# Designing a minibinder against human mannose-binding protein C

The target is the C-type lectin domain of human mannose-binding protein C.

Target sequence: VGNKFFLTNGEIMTFEKVKALCVKFQASVATPRNAAENGAIQNLIKEEAFLGITDEKTEGQFVDLTGNRLTYTNWNEGEPNNAGSDEDCVLLLKNGQWNDVPCSTSHLAVCE

Starting binder: QNDLDIVILNPGRRGSALVRVRPAPDRPGWVRLEIIERYDEDEGRWRPAPRQVVDLPERVLRAALRRLRAAQ

Folding the sequences together gives this model.
């Protein structure tokens, strides 16, 4: 049984830059797979951060960055609401719930 | 300042901690490790930890890790 860890350098950047930063750390963008991981990331950042989840490939279908379907989600009520817009990225909010947002916005980087 | 905050999540959350890694102030080539929070099993939540700080030279840490890997 292995432990899991998530890390941040506290920088706010666009999603593309978050992906690049995590690659530099030999990691990937953080993607919570269960409630414990979601809470740990929430505790780590204590503000909005990008998750490694998008619907860029198929609008309306949010998947992890390897293209796999999600088994754990924690969407805020009424989310995702991006029908046909450029809100293909996902934030973990201060309350631990998820919203979709444009990937061009800037938010905290978290890697795993 | 280029701090790295790391949350370490253990199975069952026991022993989980939030740790900060940063350059030690006024000590080039040293790193500071600080425990910021621990998961409190009794309360079922993360709580601030008493300040626990250690400074150590980067070179010493790297040498220790090399020795541990060589022993594997």
């Amino acid at each position: 049984v292995g432990n899991k860890f998530f890390l941040t350098n506290g920088e706010i950047m666009t999603f593309e830059k978050v992906k690049a930063l995590c690659v530099k750390f030999q990691a990937s963008v953080a993607t919570p797979r269960n409630a414990a991981e979601n809470g740990a990331i929430q505790n780590l950042i204590k503000e909005e951060a990008f998750l490694g989840i998008t619907d860029e490939k198929t609008e309306g279908q949010f998947v992890d960055l390897t293209g796999n379907r999600l088994t754990y989600t924690n969407w805020n009520e009424g989310e995702p609401n991006n029908a046909g817009s450029d809100e293909d990225c996902v934030l973990l909010l201060k309350n631990g719930q998820w919203n979709d947002v444009p990937c061009s916005t800037s938010h905290l980087a978290v890697c795993e | 300042q280029n701090d790295l905050d790391i949350v370490i999540l253990n199975p069952g959350r026991r022993g989980s901690a939030l740790v900060r890694v940063r350059p030690a102030p006024d000590r080039p080539g040293w790193v500071r490790l600080e425990i910021i929070e621990r998961y409190d099993e009794d309360e079922g939540r993360w709580r601030p930890a008493p300040r626990q700080v250690v400074d150590l030279p980067e070179r010493v840490l790297r040498a220790a890790l090399r020795r541990l890997r060589a022993a594997q």

All structures and binding effects described here are computed predictions, not laboratory measurements.

1. What does D3Q+L4R+R13W do to the starting binder, our first template? It is predicted to bind far worse, so the template stays. Originally, binder L4 in the first strand rests against target N9 and F25, while in the loops D3 grazes target T8 and N9 and R13 meets target A36. The variant cannot be placed reliably on the target. A charge replacing the nonpolar L4 may be unwelcome, but any of the swaps could be responsible.

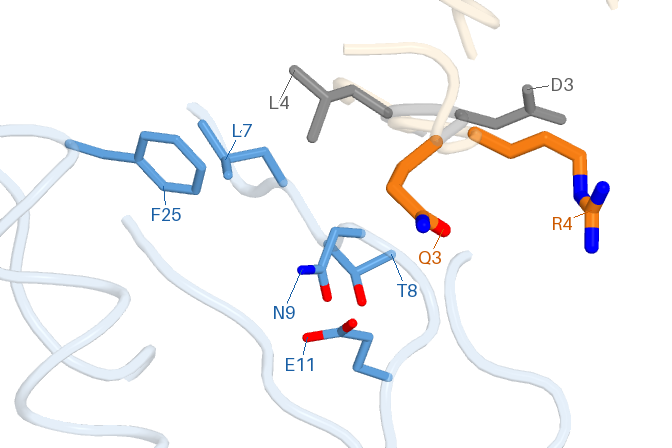
Binder swaps L4R and D3Q near target L7, N9 and F25, with old side chains gray, new ones orange and target residues blue. Here and below, any dashes link polar atoms that lie close in one sampled model; the description keeps to bonds found in a majority of the models.

2. Does removing a charge with E37Q matter? The swap is predicted to improve binding slightly, and it enters the template. From the binder's third strand, both glutamate and glutamine hydrogen-bond to target N43. Since the bond persists, the neutral amide, which can both donate and accept, may simply suit this spot a little better.

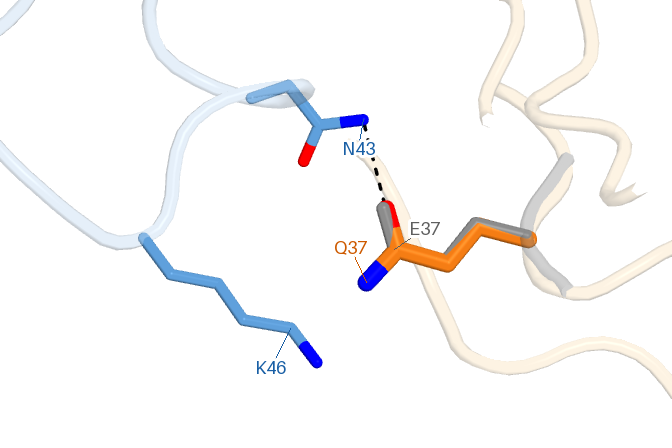
Binder swap E37Q beside target N43 and K46.

3. What happens with W46I, in the fourth strand? It is predicted to impair binding severely and is dropped. Binder W46 lies against target A40 and N43, whereas with isoleucine no dependable complex emerges. The broad indole ring probably covers a surface that a short, branched side chain cannot reach.

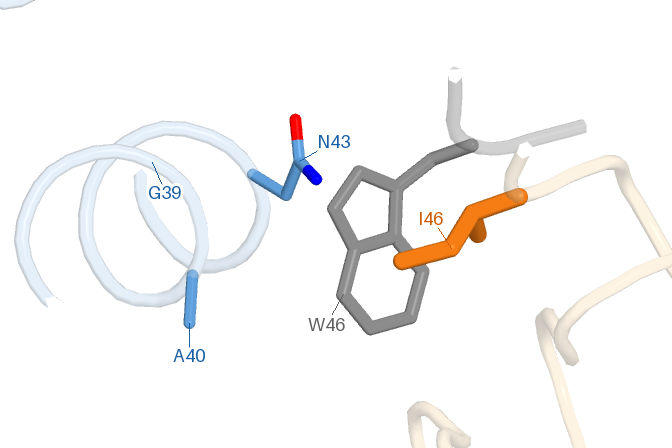
Binder swap W46I beside target G39, A40 and N43.

4. How does L4V+L18R fare? The pair is predicted to bind worse, and neither swap is kept. Binder L4 sits against target L7, N9 and F25, but valine only skims L7, T8 and N9. In the second strand, R18 turns leucine's faint contacts into packing against target L44 and a hydrogen bond to the N43 backbone. Binder N2 also gains hydrogen bonds, yet V7 loses its packing against target F6, and L9 and R13 leave target A36. Those losses may outweigh the new bonds.

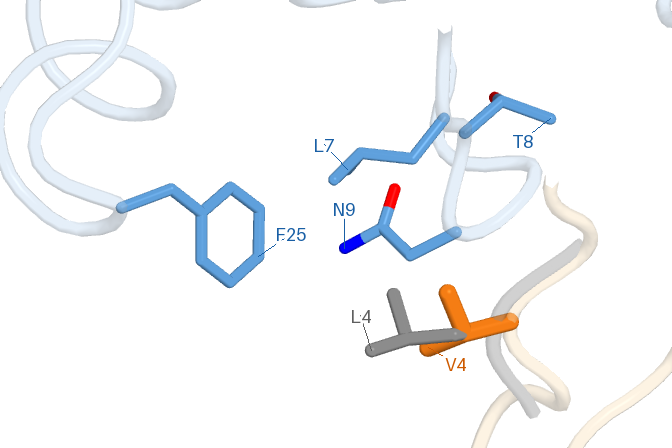
Binder swap L4V near target L7, T8, N9 and F25.

5. What about L4I+W30Y+L68F? Predicted binding is essentially unchanged, and the template stays. Binder I4 keeps target L7 and N9 but loses F25, while Q1 picks up target E11 and L18 settles against target N43. Binder positions 30, in the third strand, and 68, in the helix, make no lasting target contact before or after. Losing the F25 contact evidently need not be costly.

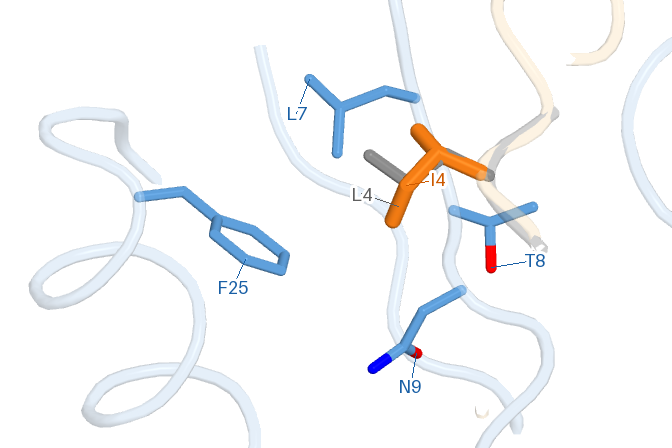
Binder swap L4I near target L7, T8, N9 and F25.

6. Where does L4M+D5H+W46T lead? This design is predicted to bind far worse and is set aside. In the template, L4 touches target L7, N9 and F25, D5 pairs its backbone with target T8, and W46 covers target A40 and N43. The variant has no trustworthy bound arrangement. Given step 3, losing tryptophan is a plausible cause, though the other swaps may contribute.

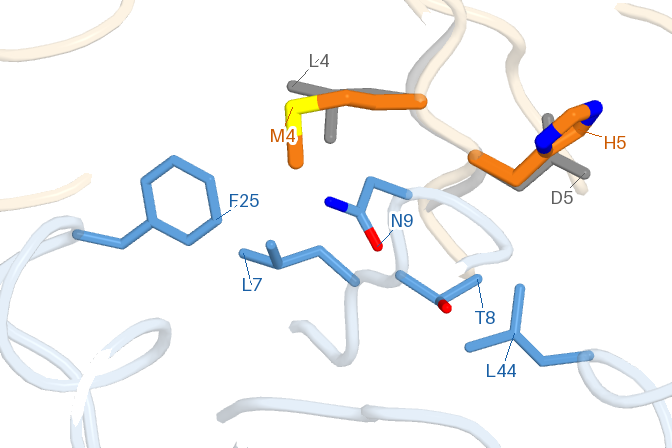
Binder swaps L4M and D5H near target L7, T8, N9 and F25.

7. What if isoleucine returns in L4I+R14L+V60I? The combination is predicted to improve binding and becomes the template. Of leucine's partners, binder I4 retains only target N9, and neither loop position 14 nor helix position 60 engages the target before or after. However, the binder's helix now brings L65, L68 and R69 against target F5, while its loop gives up contacts with target G2 and A36. The helix contacts may explain the gain, but no single swap can be credited.

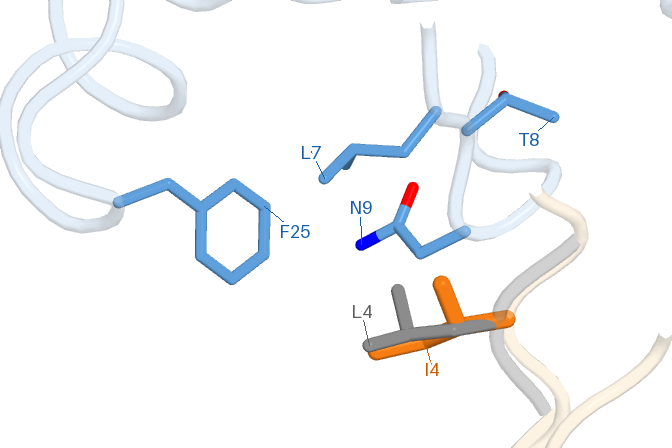
Binder swap L4I with target L7, T8, N9 and F25.

8. How do the aromatic swaps V7F+L9Y+W46F turn out? They are predicted to impair binding greatly and are discarded. Binder V7 and L9 form backbone hydrogen bonds with target F6 and K4, respectively. V7 also nestles among target F6, A40 and L44, and L9 against E37 and A40. With no reliable placement for the variant, we can only infer that rings crowd this strand pairing, that F46 covers target A40 and N43 less well than tryptophan, or both.

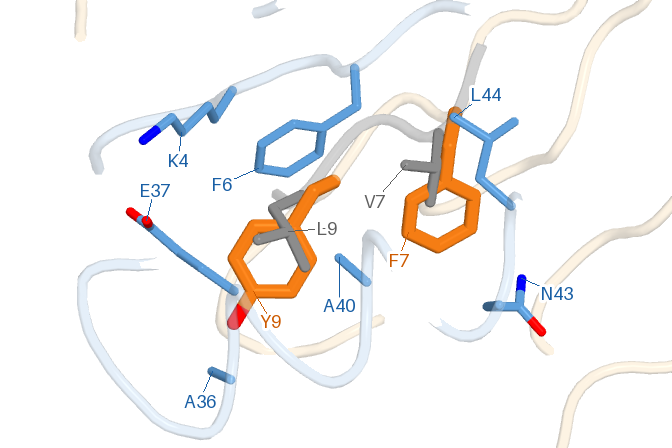
Binder swaps V7F and L9Y among target K4, F6, E37, A40 and L44.

9. What comes of I8F+S16R+L68F? It is predicted to bind better, and all three swaps carry forward. In the first strand, binder F8 presses against target F5, which isoleucine only brushed. F68 adds target K4 to leucine's contacts with N3 and F5. Binder loop residue 16 now just reaches target A36, while L18 leaves target L44. L68F also appeared in step 5, but the helix now lies against the target, which may give the ring something to do.

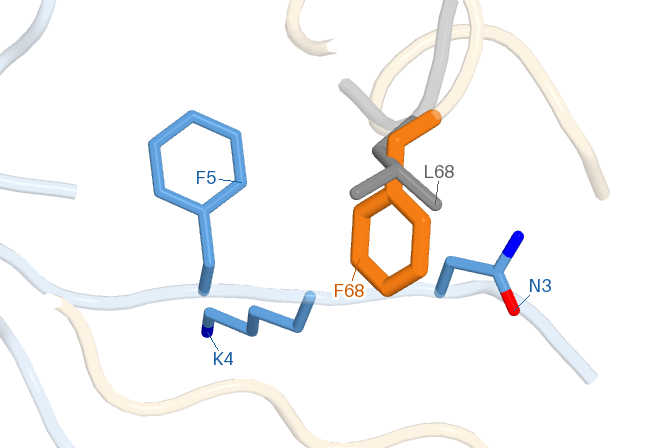
Binder swap L68F beside target N3, K4 and F5.

10. Does P11F+L56V+R66E change anything? It is predicted to improve binding a little and becomes the template. Binder positions 11, in a loop, and 56, in the fifth strand, lack stable target contacts either way, and helix position 66 still only grazes target Q26. Binder N10 gains contact with target N3 as L9 loses target A40. These contacts do not clearly explain the result.

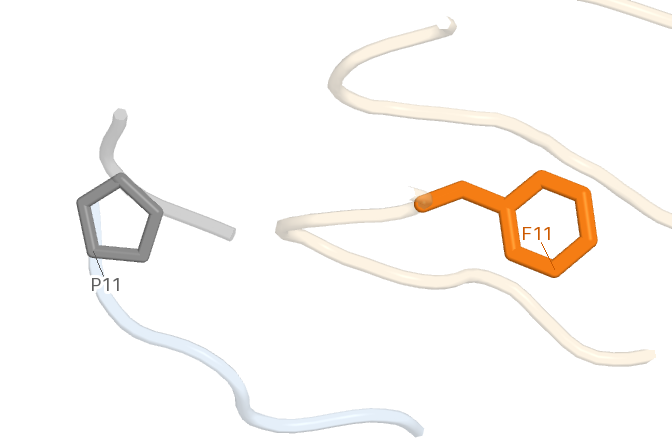
Binder swap P11F, with the old binder laid onto the new pose and no target residue close enough to draw.

11. What follows from V7Y+Q37T+Q72D? The design is predicted to bind much worse, so the template stands. Binder Y7 keeps the backbone bond to target F6 but stops packing against it, lying against A40, N43 and L44. The shorter T37 loses the hydrogen bond to target N43. At the binder's end, D72 replaces faint contacts with packing against target G2 and a bond to the N3 backbone. The changes at 7 and 37 seem the likelier causes, though neither is isolated.

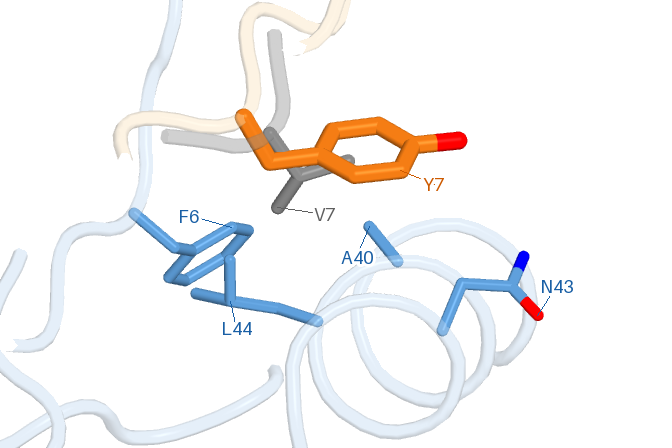
Binder swap V7Y among target F6, A40, N43 and L44.

12. And Q72L by itself? It is predicted to impair binding and is not kept. Leucine makes fuller contact with target N3 and K4 than glutamine does, but binder N10 loses its hold on N3. A close approach of like charges, binder R20 and target K46, also disappears, which should help. The contacts therefore leave the outcome largely unexplained.

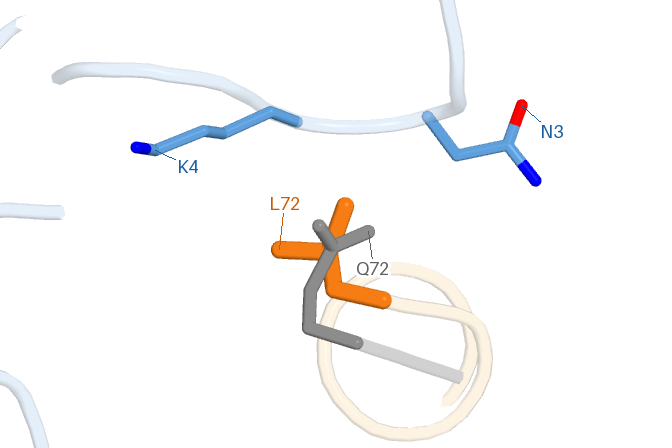
Binder swap Q72L beside target N3 and K4.

13. What is the effect of A24S+I35L? The pair is predicted to bind slightly better and joins the template. Neither binder position, 24 in a loop or 35 in the third strand, holds a target contact before or after. Binder R69 newly meets the oppositely charged target E112, so the benefit may be indirect.

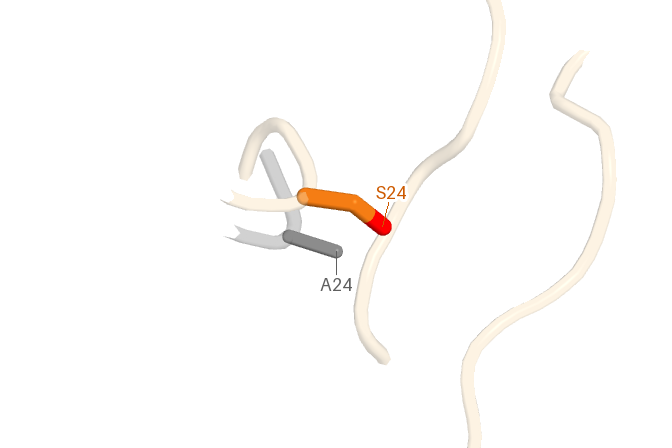
Binder swap A24S, with no target residue near enough to draw.

14. How does D3S+F68Y compare? Predicted binding stays about level, and the template is retained. Binder S3 skims target T8 and N9 just as aspartate does. Y68 preserves the contacts with target N3, K4 and F5 and adds a hydrogen bond to the K4 backbone, while other contacts come and go. The new bond may only repay the cost of taking polar groups out of water.

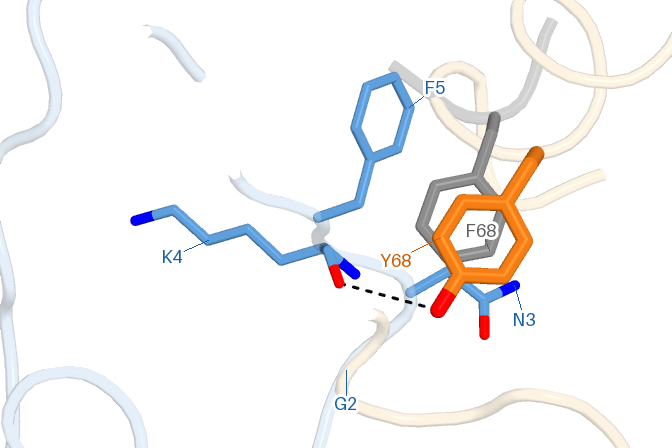
Binder swap F68Y beside target G2, N3, K4 and F5.

15. What does V7P do in the first strand? It is predicted to impair binding drastically and is rejected. Binder V7 pairs its backbone with target F6 and fits against F6, A40 and L44, while the proline variant finds no convincing bound position. Proline lacks a backbone amide hydrogen and distorts strands, so it probably breaks the pairing.

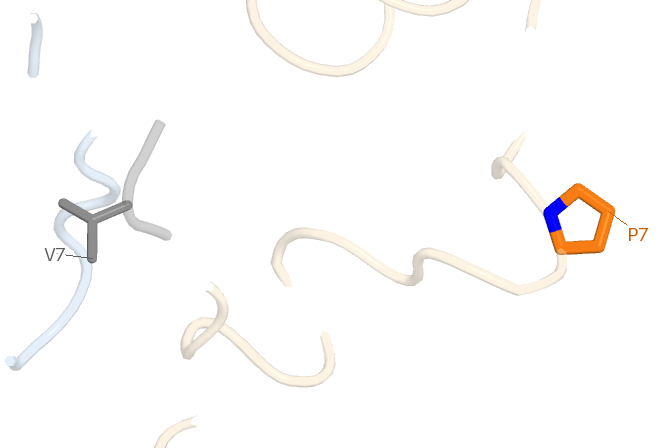
Binder swap V7P, with the old binder laid onto the new pose and no target residue within drawing range.

16. What results from D5Q+I6V, in the same strand? The pair is predicted to bind worse, leaving the template as it is. Binder Q5 keeps the backbone bond to target T8, and V6 touches target F5 and L7 as isoleucine does. Binder R69, however, loses its packing against target E112. That loss, valine's smaller surface or the removed charge could each play a part.

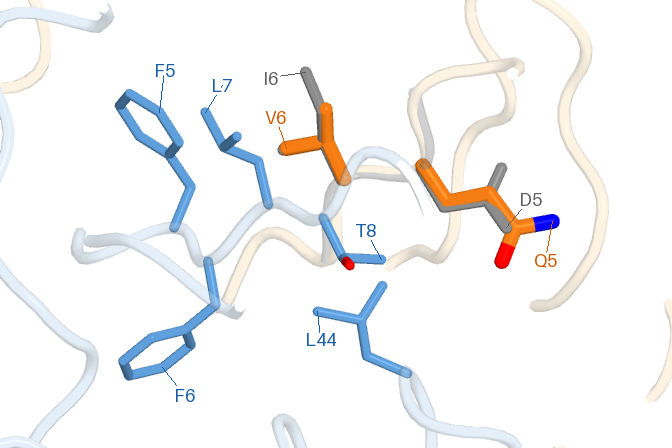
Binder swaps I6V and D5Q near target F5, F6, L7 and T8.

The best design is the template from step 13, predicted to bind far better than the start, with a confidently modelled interface. It carries L4I+I8F+P11F+R14L+S16R+A24S+I35L+E37Q+L56V+V60I+R66E+L68F.

Final binder: QNDIDIVFLNFGRLGRALVRVRPSPDRPGWVRLELIQRYDEDEGRWRPAPRQVVDVPERILRAALERFRAAQ

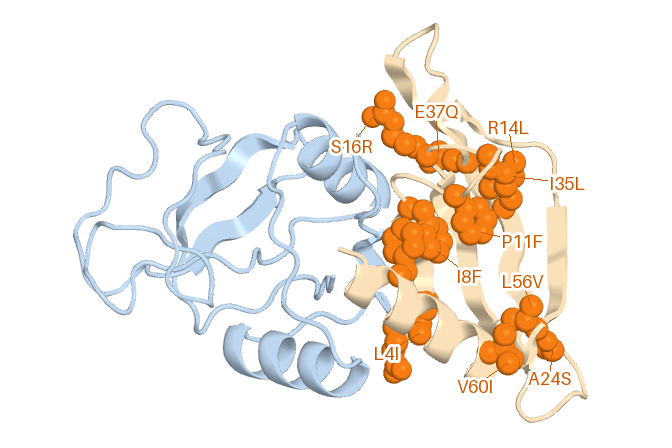
The final complex, with the target pale blue, the binder pale orange and side chains that differ from the start as orange spheres.

The predictions favor a binder strand running along the target's own, with binder positions 5, 7 and 9 making backbone bonds to target T8, F6 and K4. Compact V7 suits the patch formed by target F6, A40 and L44, with nonpolar I4, I6 and L9 alongside. Target F5 gathers the binder's I6, F8, L65, F68 and R69, and either phenylalanine or tyrosine appears acceptable at 68. At target N43, the predictions favor the broad ring of binder W46 and, slightly, a neutral amide at 37.

They argue against proline at binder position 7, isoleucine at 46 and leucine at 72. Aromatic rings at 7 and other replacements for W46 also look unfavorable, although that evidence comes only from combined swaps.